Tuning a Minibinder Against a MIP18 Family-Like Protein

The target is a bacterial MIP18 family-like domain-containing protein.

Target sequence: MSEAAGMPTEDQLRAAIRPIQDPEIHLGILDLGLIYGVQSEPNGTVRVRMTLTSPACPVGPLLQAQVHSALLKLPGVKEAKVELVWDPPWDPRTMATDDIKMELGLL

Starting binder: PRRNLFRRRLAGLSPEEKLEALRELAEEVGFPEELQELFNDAIDQLAEYLKTGRINAETAEEFIEIFVDIAEDYLEERARRRRRRRRRRRR

The predicted pose of the binder on its target:
Amino acid sequence: MSEAAGMPTEDQLRAAIRPIQDPEIHLGILDLGLIYGVQSEPNGTVRVRMTLTSPACPVGPLLQAQVHSALLKLPGVKEAKVELVWDPPWDPRTMATDDIKMELGLL
Amino acid sequence: PRRNLFRRRLAGLSPEEKLEALRELAEEVGFPEELQELFNDAIDQLAEYLKTGRINAETAEEFIEIFVDIAEDYLEERARRRRRRRRRRRR
């Protein structure tokens, strides 16, 4: 009920992001735990706070653009703000799904 | 249109030549200035990494394809929005 009228729900925002993979390791960014937050705002803006597996990732801007493009396709979205954040530092042991932890050798 | 337009323009180019062409394509697409700067920075980094051997040509091609997909999606969305605006004006 407090959602912006005509804006995607958080589940819909995450569904749009789900196909996107980290381009270096080819694992889904959502399952990796790289998406720290998603939200819709009443004025047609969606916001994503995300991080990268490493600050040295040479294609971080490409990943941001992929998220931006995917969100812009959603009905009701006029603008997308994809913010890169480093706090908290990404920690796959607490942030990734169990399947991803297996892929990374952490289980 | 559409989806293959940029791929056709890039066909036959080396990865280094594709990266240079992507600068021109980004300007043609008309990305928001902030996104334009991010893409230009990414192109510069990829070109440097390819030149110094930190990534190989196959990896560079993968990143180039992502850029092209984003650019084509952006053009399709702009065209879709222009068609909606034109329909409203005719009412």
């Amino acid at each position: 009920m407090s959602e912006a009228a005509g804006m995607p729900t958080e589940d819909q925002l995450r569904a749009a992001i789900r196909p996107i993979q980290d381009p270096e390791i080819h694992l889904g960014i959502l399952d990796l735990g790289l998406i720290y937050g998603v939200q819709s705002e009443p004025n047609g803006t969606v916001r994503v706070r995300m991080t990268l597996t490493s600050p040295a990732c040479p294609v971080g801007p490409l990943l941001q653009a992929q998220v931006h493009s995917a969100l812009l396709k959603l009905p009701g979205v006029k603008e997308a703000k994809v913010e890169l954040v480093w706090d908290p530092p990404w920690d796959p042991r607490t942030m990734a799904t169990d399947d991803i932890k297996m892929e990374l050798g952490l289980l | 249109p559409r989806r293959n337009l940029f791929r056709r323009r890039l066909a036959g180019l080396s990865p280094e030549e594709k990266l240079e062409a992507l600068r021109e394509l980004a300007e043609e697409v008309g990305f928001p200035e902030e996104l334009q700067e991010l893409f230009n920075d990414a192109i510069d980094q990829l070109a440097e990494y390819l030149k110094t051997g930190r990534i190989n040509a196959e990896t560079a091609e993968e990143f180039i394809e992502i850029f092209v997909d984003i650019a084509e999606d952006y053009l399709e969305e702009r065209a879709r929005r222009r068609r909606r605006r034109r329909r409203r004006r005719r009412r």

All structures and outcomes here are computed, with each effect drawn from comparing predicted interfaces rather than from measurement.

The mutations P1S+Q45N would impair recognition of the target. True?

Prediction: Not true; recognition improves, and this candidate becomes the baseline. Binder position 1 makes no lasting contact either way. Gln45 only grazes target Cys57 and Pro58, whereas the shorter Asn45 rests against Pro58 and hydrogen bonds to its backbone. That bond is the likely source of the gain, though neither mutation is tested alone.

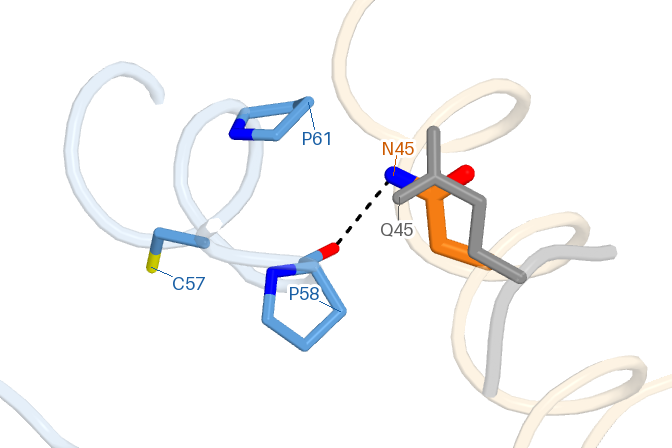
Q45N near target Cys57, Pro58 and Pro61, with the old side chain gray, the new one orange and target residues blue. These views use one predicted model apiece and draw its polar contacts as dashes; the discussion ignores those that don't recur across predictions.

Does E77L sacrifice binding strength?

Prediction: No, strength improves greatly, and Leu77 joins the baseline. On the binder's fourth helix, Glu77 merely brushes target Leu72, while leucine settles against it. A nonpolar side chain probably suits this greasy neighbor better than a charged one.

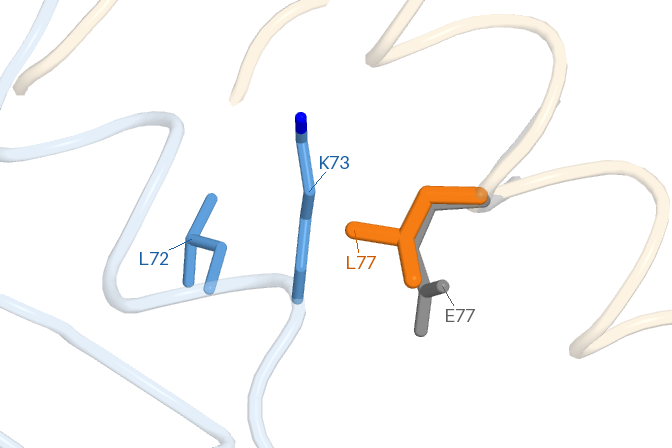
E77L beside target Leu72 and Lys73.

Suppose we introduce L38S. What happens to binding?

Prediction: Binding decreases sharply, so Leu38 stays. From the binder's third helix, leucine covers target Pro61, Gln64 and Ala65, but serine reaches only Ala65. It seems too small and polar to fill the space.

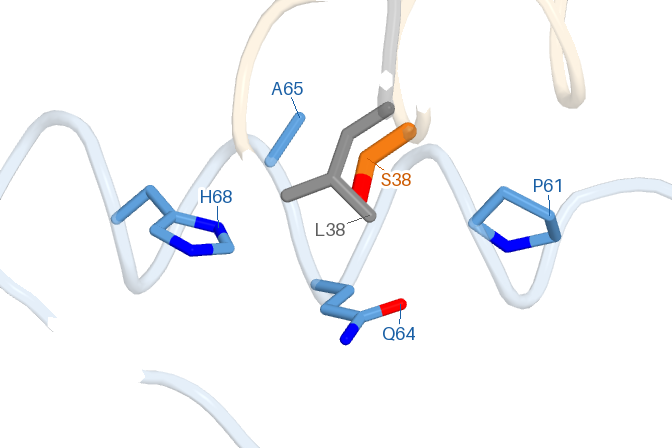
L38S facing target Pro61, Gln64, Ala65 and His68.

What would you expect F63R to do to binding strength, if anything?

Prediction: Probably strengthen it, and Arg63 enters the baseline. Phe63 lies against target Pro23, Val59 and Leu62, while arginine only skims Pro23, Glu24 and Val59. Binder Leu38 and Leu46 also lose their respective contacts with target Pro61 and Val59. No salt bridge to Glu24 appears, and the contacts leave the gain unexplained.

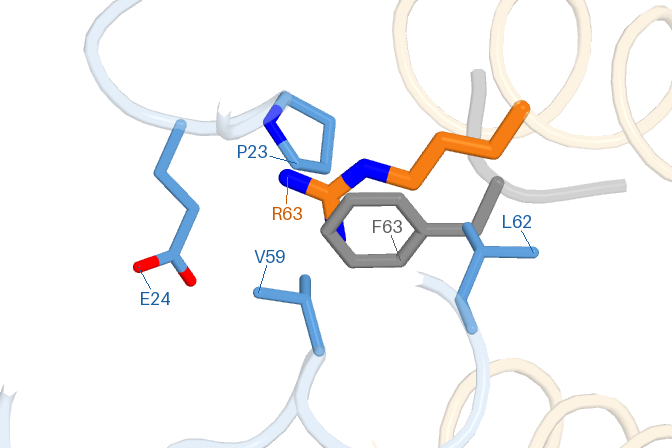
F63R among target Pro23, Glu24, Val59 and Leu62.

E20A+F67L+E72D would impair recognition. True?

Prediction: Not true; recognition improves, and all three mutations carry forward. Binder positions 20 and 72 have no stable target contact before or after, and Leu67 meets target Leu62 as phenylalanine did. Binder Arg63 now also reaches Leu62, and binder Leu38 reaches target His68. The helices may sit more snugly, but no single mutation can take the credit.

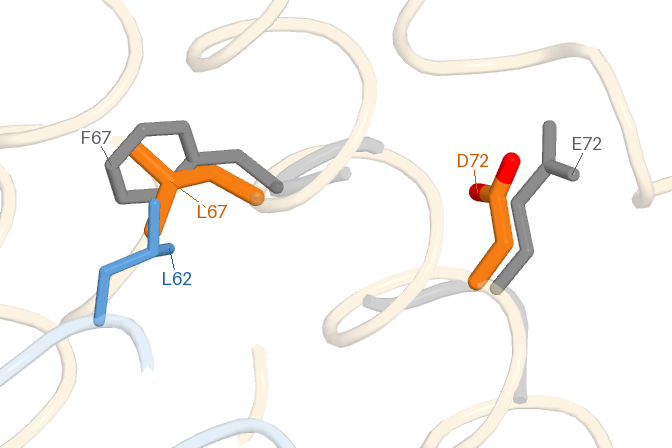
F67L and E72D, shown with target Leu62.

Does I66A+I70V+R81H cost binding strength?

Prediction: Yes, strength drops, and the baseline stands. Binder Ala66 keeps target Leu62 but loses Gln66, Val70 gives up target Ala65, and His81 lacks arginine's hydrogen bond to the backbone of target Val77. These losses apparently outweigh gains elsewhere, including a salt bridge from binder Glu34 to target Lys81.

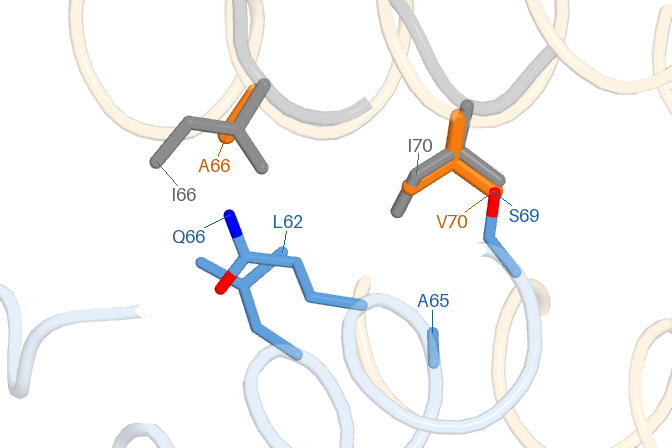
I70V and I66A opposite target Leu62, Ala65, Gln66 and Ser69.

If we introduce L35I+R63F+I70A, what happens to binding?

Prediction: Binding falls steeply, and the candidate is dropped. Binder Ile35 retains target His68 but loses Ala65. Ala70 leaves target Ala65, Gln66 and Ser69, and Phe63 trades target Leu62 for Pro23 and Glu24. Binder Tyr49 and Tyr74 gain hydrogen bonds to the target backbone, while binder Glu34 loses one. Poorer coverage around target Ala65 is a plausible cause, though the mutations cannot be separated.

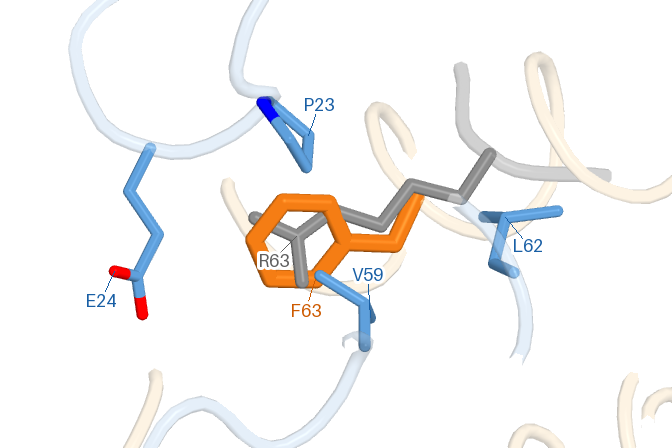
R63F next to target Pro23, Glu24, Val59 and Leu62.

How would you expect L38P+A60L+R63F to affect binding?

Prediction: Probably weaken it, so the baseline is unchanged. Binder Pro38 touches target Pro61 and Gln64 but releases Ala65 and His68, and proline tends to distort helices. Binder position 60 stays off the target, and Phe63 adds target Pro23. Since arginine outperforms phenylalanine there in isolation, the proline may not be the only cause.

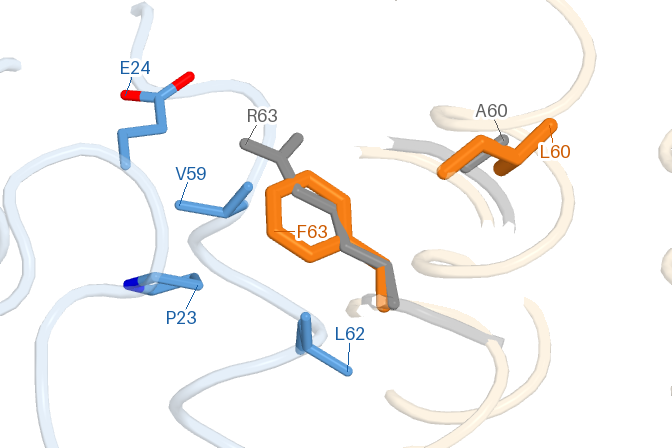
R63F and A60L, shown with target Pro23, Glu24, Val59 and Leu62.

L38Y would impair recognition. True?

Prediction: Not true; recognition stays about steady, and Leu38 is retained. Tyrosine preserves the contacts with target Gln64, Ala65 and His68 and hydrogen bonds to the backbone of Val82. Binder Glu34 loses its own bond to that backbone and pairs with target Lys81 instead. The site appears to accept a larger residue, with gains and losses roughly canceling.

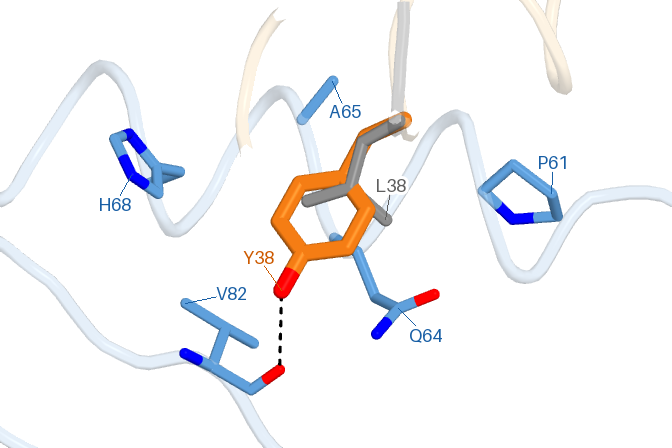
L38Y with target Pro61, Gln64, Ala65, His68 and Val82.

Does I70H give up binding strength?

Prediction: Yes, a great deal, so Ile70 remains. Isoleucine nestles against target Ala65, Gln66 and Ser69. With histidine, the binder cannot be placed reliably, leaving no new contacts to interpret. A rigid, polar ring may fit poorly so close to the target helix.

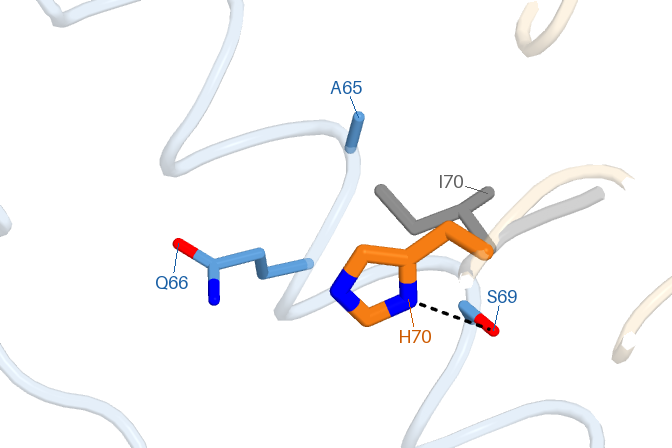
I70H across from target Ala65, Gln66 and Ser69.

Say we introduce A42L+I66L+L67P. What happens to binding?

Prediction: Binding decreases sharply, with no trustworthy arrangement of the complex, and the baseline holds. All three original binder residues touch target Leu62. Leu42 could crowd that spot, Leu66 could alter the fit and Pro67 could kink the fourth helix, but their effects are not isolated.

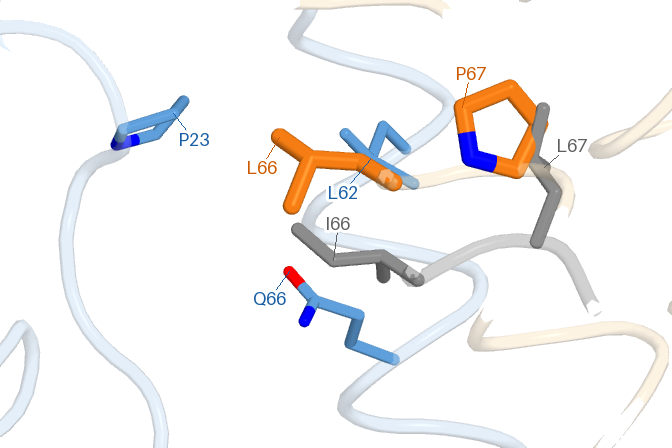
I66L and L67P near target Pro23, Leu62 and Gln66.

What, if anything, would L67M do to binding strength?

Prediction: Probably very little, and Leu67 is kept. Methionine meets target Leu62 more lightly than leucine does, and binder Leu38 slips off target His68. This position seems to tolerate some variation among hydrophobic side chains.

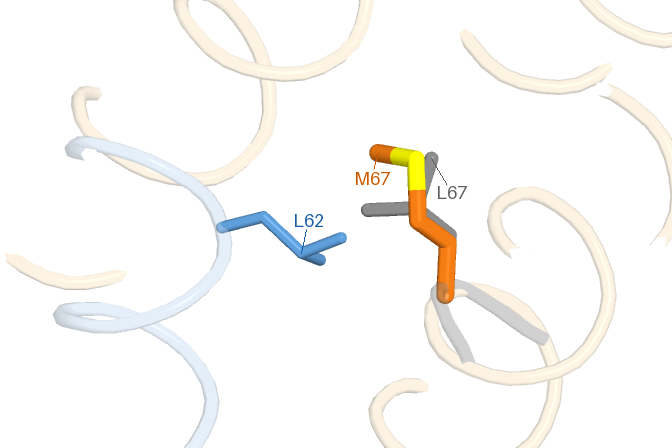
L67M beside target Leu62.

R63F+D73Q would impair recognition. True?

Prediction: True, recognition is impaired, and neither mutation is adopted. Binder Asp73 forms a salt bridge with target Lys73, whereas neutral glutamine offers only a hydrogen bond. Phe63 again adds target Pro23. The lost charge pairing may matter, but the return to phenylalanine could also account for the decline.

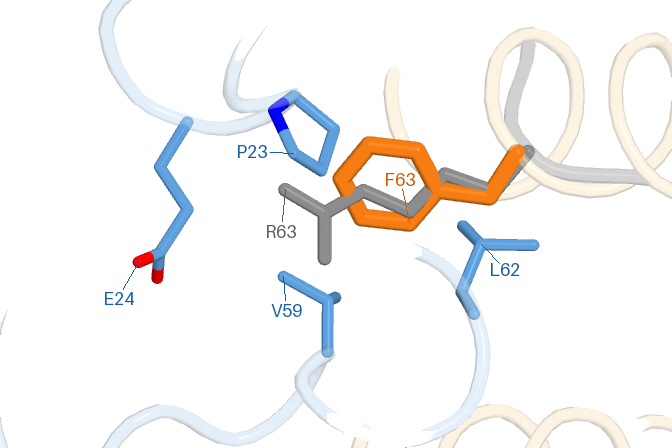
R63F alongside target Pro23, Glu24, Val59 and Leu62.

Does I70Y sacrifice binding strength?

Prediction: Yes, severely, and Ile70 stays. Its contacts with target Ala65, Gln66 and Ser69 give way to a complex too uncertain to read. Both rings tried here fare badly, as do the candidates carrying smaller valine or alanine, suggesting a space closely matched to isoleucine.

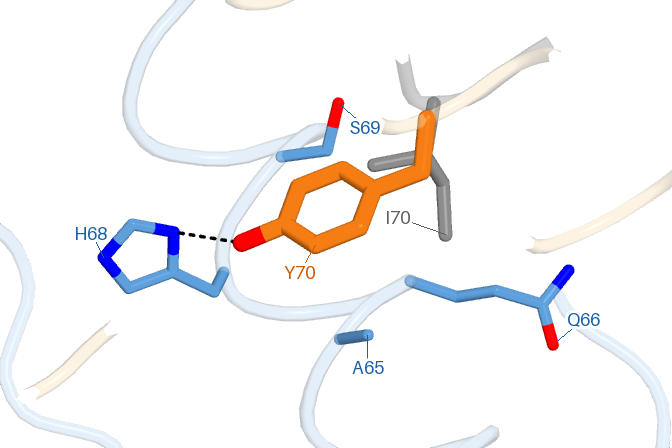
I70Y facing target Ala65, Gln66, His68 and Ser69.

Suppose we make L35Y. How does binding respond?

Prediction: It decreases greatly, so the baseline keeps Leu35. Leucine spans target Ala65 and His68, but tyrosine holds only His68. Binder Tyr74 gains contacts with target His68 and Ser69, while binder Ile70 loses Ser69. Isoleucine at position 35 also misses Ala65, so leucine's particular shape may be what reaches it.

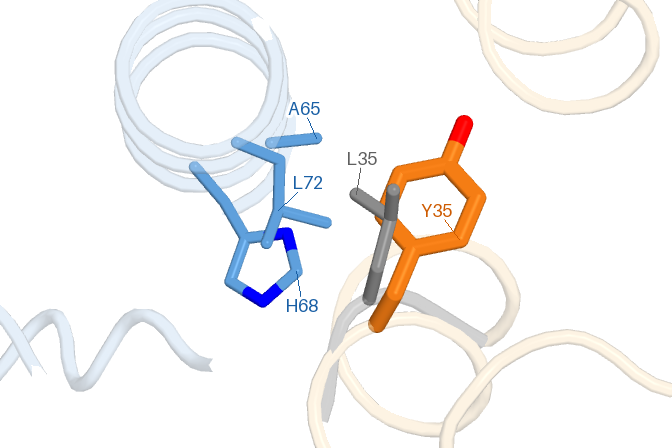
L35Y near target Ala65, His68 and Leu72.

What would you expect from Y74F?

Prediction: Probably no real change in binding, and Tyr74 remains. Either ring leans against target Leu72, which suggests that the binder's tyrosine hydroxyl contributes little here.

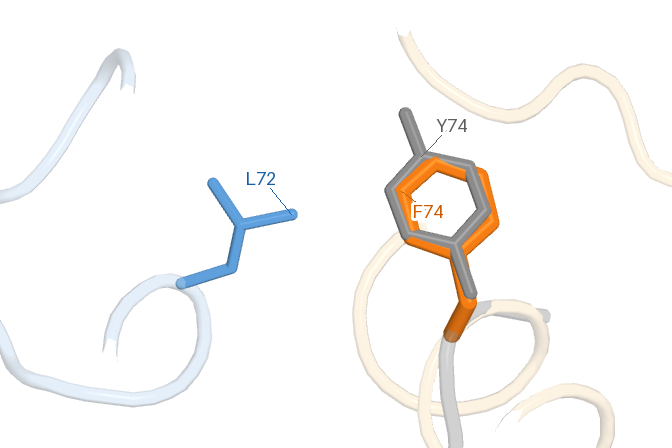
Y74F against target Leu72.

A42Y+R63N+R81K would impair recognition. True?

Prediction: True, recognition is badly impaired, and the candidate is set aside. In the baseline, binder Ala42 sits against target Pro61 and Leu62, Arg63 meets target Val59 and Leu62, and Arg81 bonds to the backbone of target Val77. The mutant has no dependable placement. Both candidates that enlarge Ala42 end this way, hinting at crowding, although each carries other mutations.

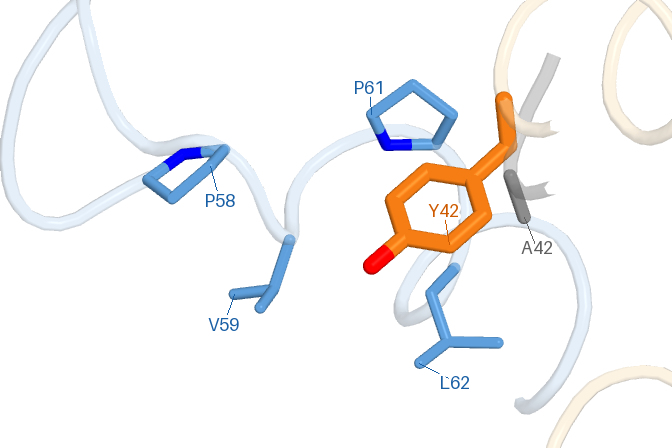
A42Y close to target Pro58, Val59, Pro61 and Leu62.

The best design overall carries P1S+E20A+Q45N+F63R+F67L+E72D+E77L. It is predicted to bind far better than the starting binder, with a confidently modeled interface.

Final binder: SRRNLFRRRLAGLSPEEKLAALRELAEEVGFPEELQELFNDAIDNLAEYLKTGRINAETAEERIEILVDIADDYLELRARRRRRRRRRRRR

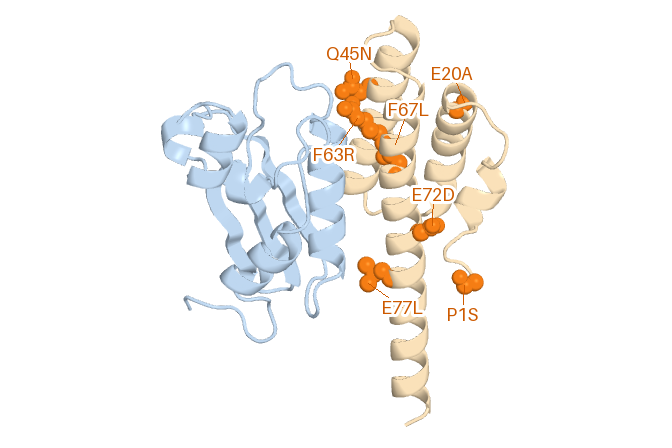
The final complex, with the target pale blue, the binder pale orange and side chains that differ from the start as orange spheres.

The predictions favor two binder helices laying well-fitted, mostly nonpolar side chains along the target helix from Pro61 to Lys73. Around target Ala65, they favor leucine at binder position 35, isoleucine at 70 and a substantial residue, leucine or tyrosine, at 38. Target Leu72 is best served by leucine rather than glutamate at binder position 77, with either tyrosine or phenylalanine at 74. Around target Leu62, leucine or methionine suits binder position 67, and arginine is preferred to phenylalanine at 63 for reasons that remain unclear.

Evidence from combined mutations is less certain, but it supports keeping binder Ala42 small and retaining Ile66. It also supports three polar anchors: binder Asn45 to the backbone of target Pro58, binder Asp73 to target Lys73, and binder Arg81 to the backbone of target Val77. The predictions argue against rings at binder position 70, tyrosine at 35 and serine at 38 and, more tentatively, against bulk at 42, smaller residues at 70 and proline within either contacting helix.